Q: What is the target?

A: An RNA-binding S4 domain-containing protein from cyanobacteria (Cyanophyceae), possibly just one domain of it. The binder is a nanobody. Every structure here is a model, so each effect on binding is a prediction rather than a measurement.

Q: These are the sequences, each numbered sequentially along its chain, with no antibody numbering scheme.

Target: MTPQDNSEKILPKTVPDTSQDSSIKLDQFLKWAGAVQTGGEAKLLIQSGEVKVNGKMETRRGRKLLEGDRISVMGERFIVKLAELKSET

Starting nanobody: QVQLVESGGGLVQAGGSLRLSCAASRSDVSFDLMGWYRQAPGKQRELVADIYRDGNTNYADSVKGRFTIARDNAKNTAYLQMNSLKPEDTAVYYCNAVPAARFARSLWGQGTQVTVSS

The two are predicted to dock like this:
């Protein structure tokens, strides 16, 4: 199997989150960032304690994330950039 | 490809000091967050210190008052000054940096051994 060019795969195509337009929830962020493929996968990781927000374990999938929050999951780190999420509309 | 190159590790007696450096292999890449993790044998990797581009810092409770993180944005380099070292600080120290690019995954250095003898 030939690896694909990763330029298009780093931006998941998902339904816009119009109900929470000024923030992103933790489970949606993990999908947007490509850390997981499905909401069910996100829920399992979050509720099992495998995800940290700002160095602390977070088990609430609906945790609202703030600009600059640090997300750790499965040996990877991300930083939340809300302005970039708004440009995705 | 950007690589993080760590240096400054080694063997030191308890009470001593070391200064770790982590330099990016390219000067044209910027990072919103740089930091250090450590992993002792048989333990999970743990955060030691982070520093944002604007200079805000975070420290693990176990190192507060003893370690200081700094960065030089022009050189894409982070520094960890480790004072009053204890045997329990013995670990492999890994640099981690989060690029400014959207949704970019963090990068890890290869690790540098710090050994504190009693």
């Amino acid at each position: 199997m030939t690896p694909q060019d990763n330029s298009e795969k780093i931006l998941p195509k998902t339904v816009p989150d119009t109900s929470q337009d000024s923030s992103i929830k933790l489970d949606q962020f993990l999908k947007w960032a490509g850390a997981v493929q499905t909401g069910g996968e996100a829920k399992l990781l979050i509720q099992s304690g495998e995800v940290k927000v700002n160095g602390k374990m977070e088990t609430r999938r609906g945790r609202k994330l703030l600009e600059g929050d640090r997300i750790s999951v499965m040996g990877e780190r991300f930083i939340v950039k809300l302005a970039e999420l708004k440009s995705e509309t | 490809q950007v690589q993080l190159v760590e240096s400054g590790g080694g063997l030191v007696q308890a009470g001593g000091s070391l200064r770790l450096s982590c330099a990016a292999s390219r000067s044209d890449v910027s990072f919103d967050l740089m930091g250090w993790y450590r992993q002792a044998p048989g333990k999970q990797r743990e955060l030691v210190a982070d520093i944002y581009r604007d200079g805000n810092t975070n420290y693990a409770d176990s190192v507060k008052g003893r370690f200081t993180i700094a960065r030089d944005n022009a050189k894409n380099t982070a520094y960890l000054q480790m004072n009053s070292l204890k045997p329990e600080d013995t670990a492999v120290y890994y640099c981690n940096a989060v690029p400014a690019a959207r949704f970019a995954r963090s990068l890890w250095g290869q690790g540098t051994q710090v050994t504190v003898s009693s």

Where is the site?

A: Mostly on the target's strands, at G68, R70, S72, E76, R77 and I79, with loop residues such as G75 and K81 and the helix residues W32 and E88. Each step makes substitutions in the template, the best nanobody so far, and is compared with it.

Q: The opening step combines Y52F, R102L and F103T. In CDR2, Y52 hydrogen-bonds to the target's G68 backbone and lies against R70. In CDR3, R102 touches the target's E84 and pairs with E88, while F103 rests on its W32 and A33. What is the predicted consequence for binding?

A: Decline. The variant has no reliable pose. It gives up a hydroxyl, a charge and an aromatic ring together, so no single loss can be blamed.

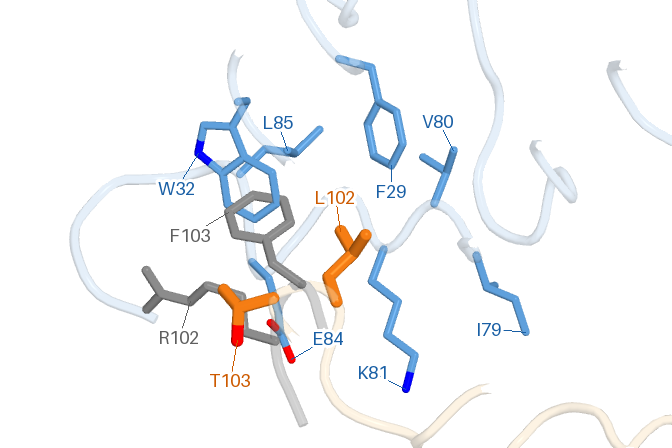
R102L and F103T near target residues including W32, E84 and L85, with old side chains gray, new ones orange and target residues blue. Throughout, dashed lines are the polar contacts of just the one model drawn; a bond that most other predictions lack is treated as absent in the text.

Q: N58 in CDR2 leans on the target's R70. What does N58V do to predicted affinity?

A: Raises it. Valine keeps that contact, and its nonpolar surface may suit the hydrocarbon stretch of arginine better. Elsewhere, the binder's R102 reaches the target's W32 and S106 hydrogen-bonds to E76, while V98 leaves the target's I79. N58V joins the template.

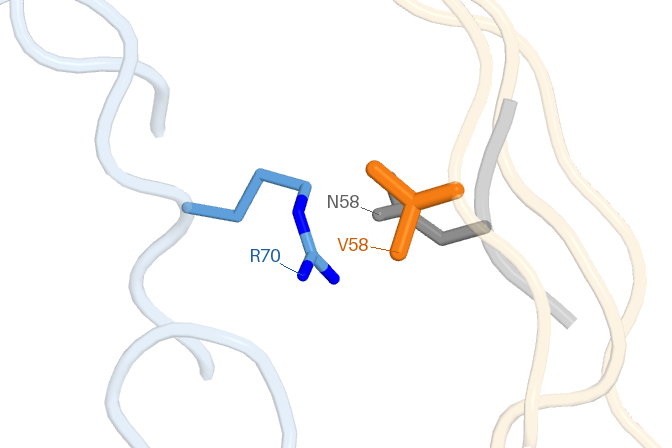
N58V beside the target's R70.

Q: Take Y52F, V58L and A100S. Y52 bonds to the target's G68 backbone and touches R70 and I79, V58 touches R70, and the backbone of A100 in CDR3 bonds to the target's K81. Would modelled binding be worse or better?

A: Much worse, with no dependable pose. Y52F appears in both unsuccessful combinations, but never alone, so its share is unknown.

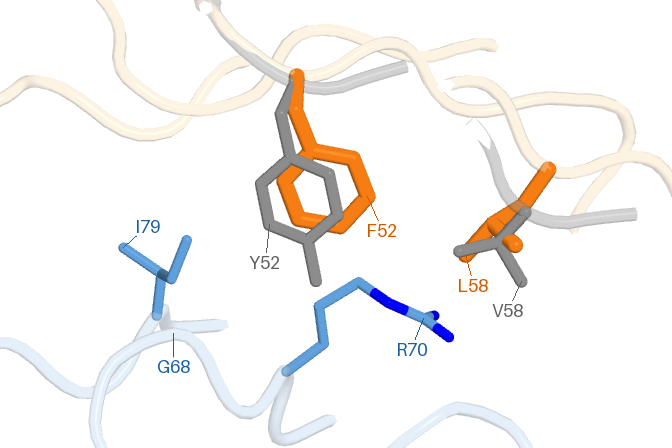
Y52F and V58L with the target's G68, R70 and I79.

Q: D50 in CDR2 forms salt bridges with the target's R70 and R77. What is the predicted verdict on D50S: tighter, looser or the same?

A: Far looser. The model finds no convincing placement. Serine is short and neutral, so both arginines probably lose a partner that offsets their charge.

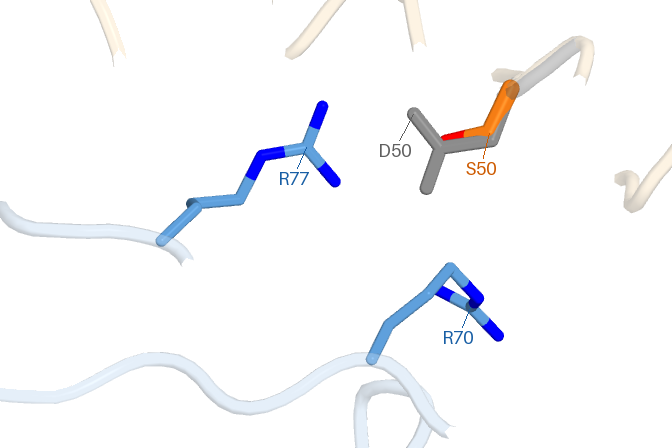
D50S, overlaid on the template's pose, with the target's R70 and R77.

Q: N96 in CDR3 touches and hydrogen-bonds to the target's R77. How would you sum up the computed effect of N96D?

A: A steep decline, and the pose becomes uncertain. An acid facing arginine looks attractive, but the binder's D50 already pairs with R77. A second negative charge nearby may be costly to bury.

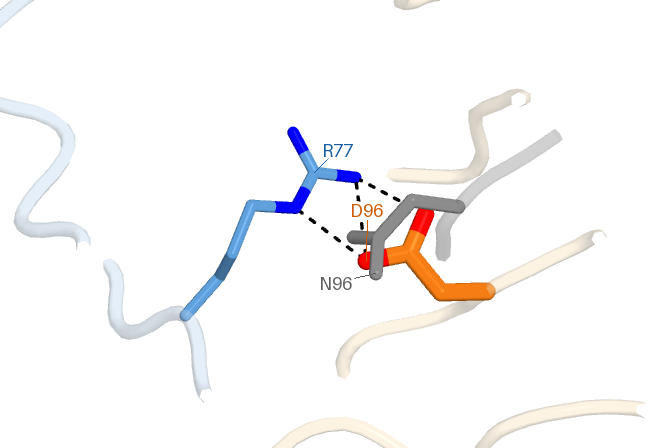
N96D next to the target's R77.

Q: The binder's R102 now rests on the target's W32. What does R102V do to expected affinity?

A: Reduces it. Valine touches the target's E84 and L85 instead, the binder's F103 also meets L85, and S106 loses its hydrogen bond to the target's E76. Arginine's length and flat, charged tip may suit the tryptophan ring better.

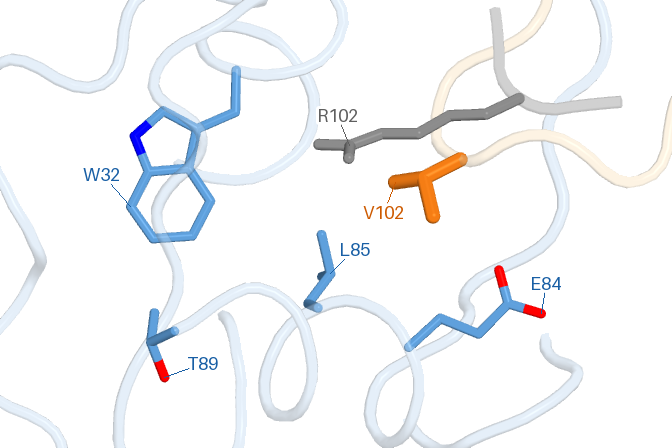
R102V among the target's W32, E84, L85 and T89.

Q: D32 in CDR1 touches the target's I79 and forms a salt bridge with K81. Would D32R make predicted binding worse or better?

A: Far worse, with no settled pose. Reversing the charge likely turns attraction to that lysine into repulsion.

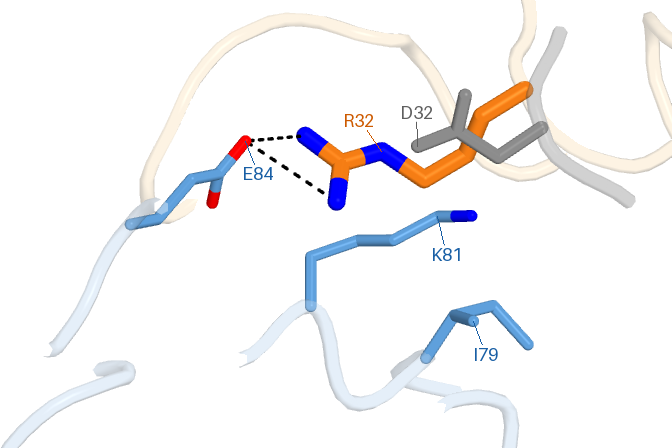
D32R near the target's I79, K81 and E84.

Q: R105 in CDR3 lies against the target's E76. Is R105H modelled as tighter, looser or the same?

A: Tighter. Histidine keeps the contact and adds a hydrogen bond to E76. Its compact ring may hold a donor in place better than a flexible arginine does. R105H is carried forward.

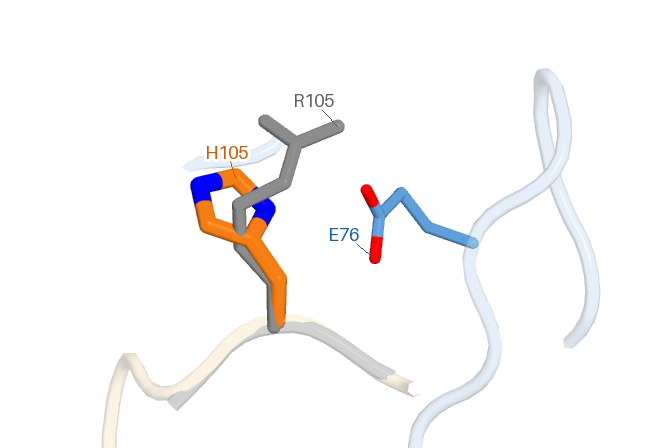
R105H beside the target's E76.

Q: N96D comes up again, on the template containing H105, where N96 still touches and hydrogen-bonds to the target's R77. What is the predicted consequence, briefly?

A: A sharp decline, again without a trustworthy pose. The repeat suggests that the trouble is local to position 96.

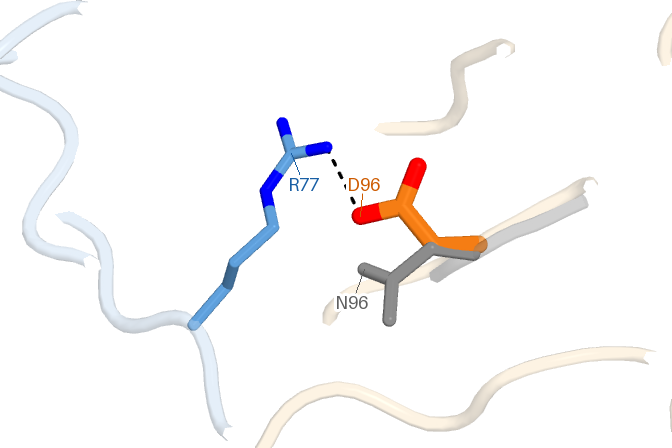
N96D and the target's R77.

Q: Now D32E, Y52L and S106T. D32 pairs with the target's K81, Y52 bonds to its G68 backbone and touches R70 and I79, and S106 in CDR3 hydrogen-bonds to its E76 and R77 backbone. What do they do to computed affinity?

A: They raise it. E32 keeps the salt bridge and lies against the target's I79 and K81. L52 gives up G68 but stays on R70 and I79. T106 keeps the hydrogen bonds and shifts its packing from R77 to E76.

Elsewhere, the binder's Y37, L47 and N56 gain contacts with the target's S72, G55 and R70, respectively, while L33 and N96 stop packing against R77. The nanobody may be seated slightly differently, though this step cannot apportion credit. All three substitutions enter the template.

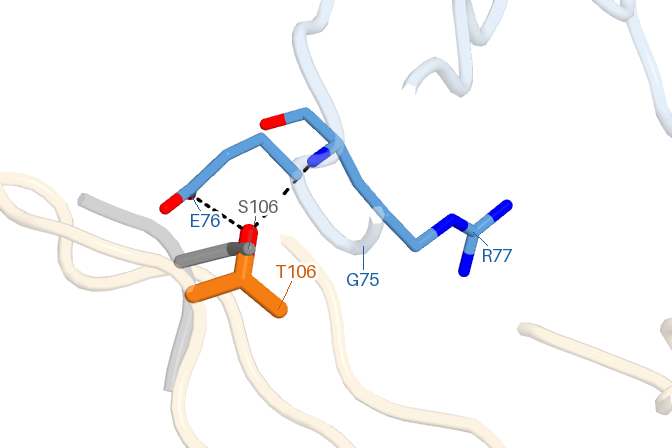
S106T with the target's G75, E76 and R77.

Q: D54 in CDR2 has no lasting contact with the target. Would D54S be expected to bind worse or better?

A: About the same. Serine makes no lasting contact either, which probably explains it. The template keeps D54.

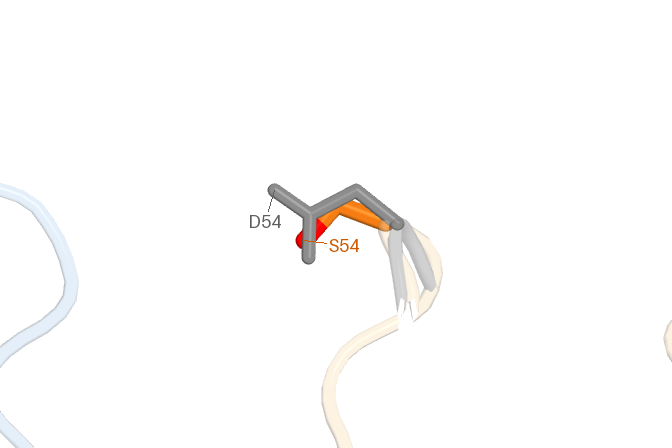
D54S, with no target residue close enough to be drawn.

Q: D50 still pairs with the target's R70 and R77. What is the modelled verdict on D50Y?

A: Much looser, with no credible pose. Small serine and bulky tyrosine both fare badly, which points to the missing negative charge more than to size.

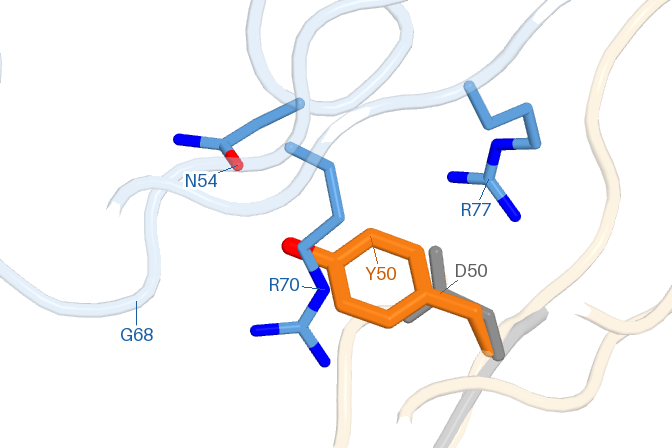
D50Y, overlaid on the template's pose, with the target's N54, G68, R70 and R77.

Q: Consider N56Q, V58Y and N96E. N56 in CDR2 hydrogen-bonds to the target's R70, V58 touches its N54 and R70, and N96 bonds to its R77. In short, what is predicted for binding?

A: A large decline. Q56 keeps its bonds, Y58 touches only the target's N54, and E96 forms a salt bridge with R77. Other contacts shift, and the binder's framework W108 loses its bond to the target's G75 backbone. The cause is not isolated, though the result fits a dislike of acids at 96. A new salt bridge does not guarantee a better design.

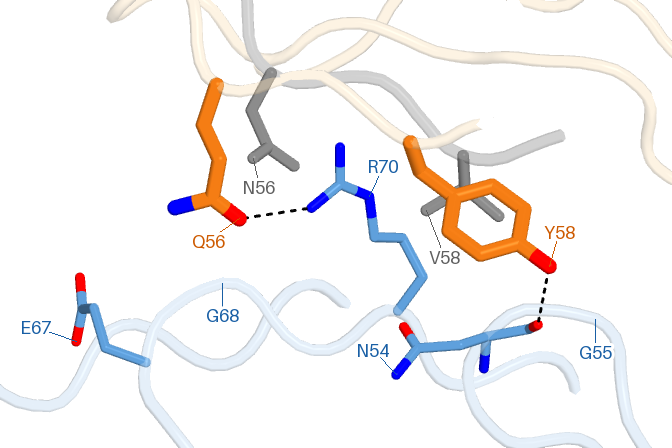
V58Y and N56Q near the target's N54, G55, E67, G68 and R70.

Q: L52 sits against the target's R70 and I79. What does restoring tyrosine, L52Y, do to predicted affinity?

A: Reduces it greatly. Tyrosine regains the bond to the target's G68 backbone but leaves I79. Despite some new CDR3 contacts, the binder's Y37 loses the target's S72, L47 loses G55, and D50 no longer packs against R70. This reversal isolates leucine's value in the current template, perhaps because a smaller, nonpolar side chain lets its neighbours settle in.

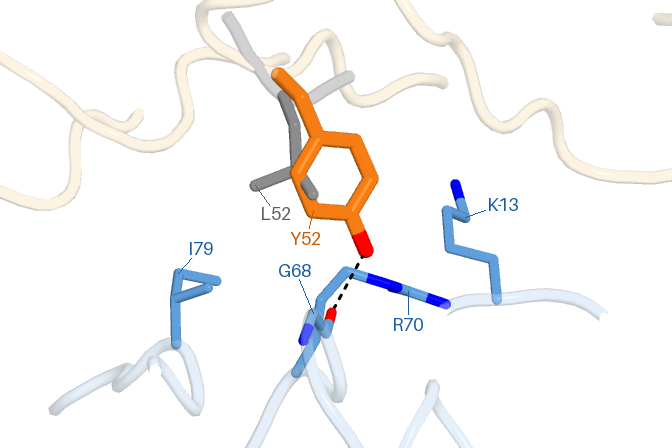
L52Y with the target's G68, R70 and I79.

Q: S30 in CDR1 makes no consistent contact with the target. Would S30R make computed binding worse or better?

A: Neither, to any clear degree. Arginine finds no steady partner, so its charge seems to add nothing. S30 stays.

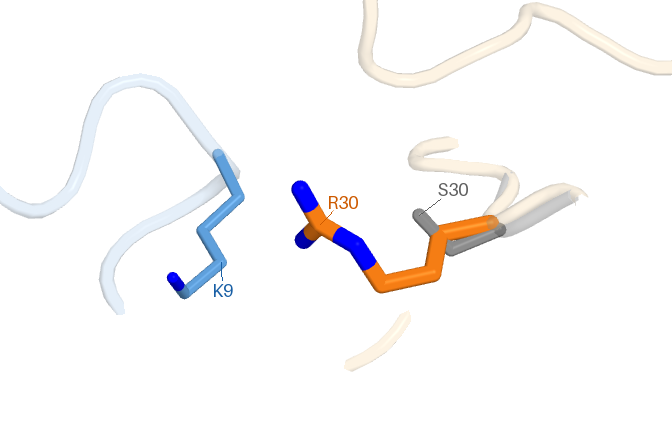
S30R near the target's K9, with the template overlaid on the variant's pose.

Q: H105 touches and hydrogen-bonds to the target's E76. Is H105K predicted to be tighter, looser or the same?

A: Looser. Lysine only grazes E76, although the binder's L33 regains the target's R77. As with arginine, a positive charge on a flexible chain seems less useful than histidine's well-placed bond.

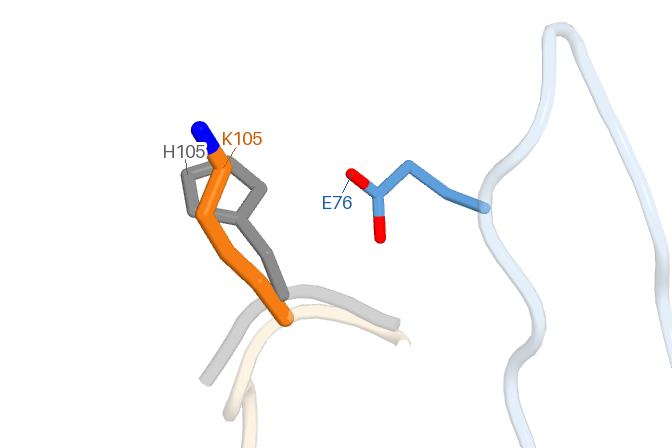
H105K beside the target's E76.

Q: And H105Y, replacing that same histidine bonded to the target's E76? Give the expected consequence in a phrase.

A: A major decline. Tyrosine scarcely reaches E76, the binder's T106 stops packing against it, and W108 loses its bond to the target's G75 backbone. The larger ring may misplace its donor and disturb this stretch of the binder.

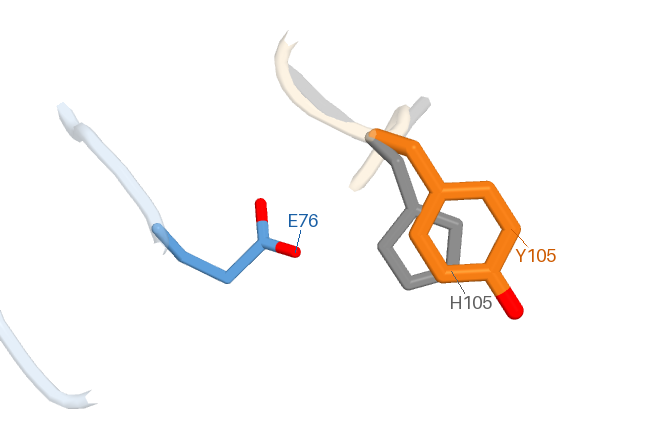
H105Y near the target's E76, with the template overlaid on the variant's pose.

Q: Which design is best overall?

A: The template carrying D32E, Y52L, N58V, R105H and S106T. It is predicted to bind far better than the starting nanobody, and its interface is modelled with confidence.

Its sequence is: QVQLVESGGGLVQAGGSLRLSCAASRSDVSFELMGWYRQAPGKQRELVADILRDGNTVYADSVKGRFTIARDNAKNTAYLQMNSLKPEDTAVYYCNAVPAARFAHTLWGQGTQVTVSS

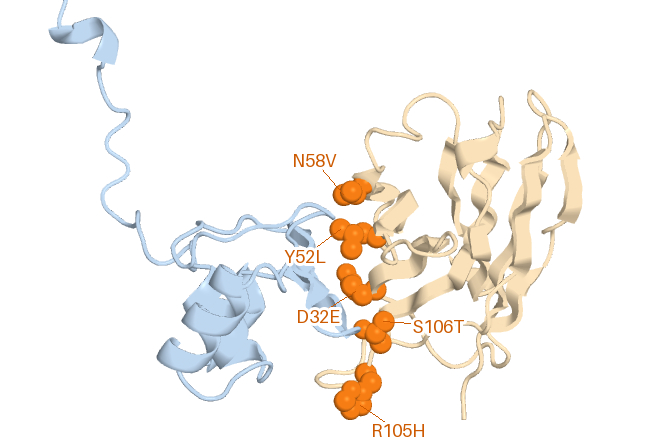
The final complex, with the target pale blue, the binder pale orange and the side chains that differ from the start shown as orange spheres.

Q: What does this target want from a binder?

A: The predictions favor acids at two binder positions: aspartate at 50, pairing with the target's R70 and R77, and glutamate or aspartate at 32, facing K81. The target's R77 also takes hydrogen bonds from the binder's neutral N96 and framework Y37.

Around the target's R70 and I79, they favor modest nonpolar side chains, especially leucine at binder position 52 and valine at 58, alongside L33 and V98. The target's E76 is best served by histidine at 105, with a hydroxyl at 106, where threonine was never tested alone. Arginine at 102 suits the target's W32 and E88.

The models argue against removing the charge at binder position 50, reversing it at 32, adding an acid at 96, or shortening 102 to valine. They also disfavor tyrosine at 52, and lysine or tyrosine at 105. The substitutions tried at 30 and 54, which lack steady contacts, make little predicted difference.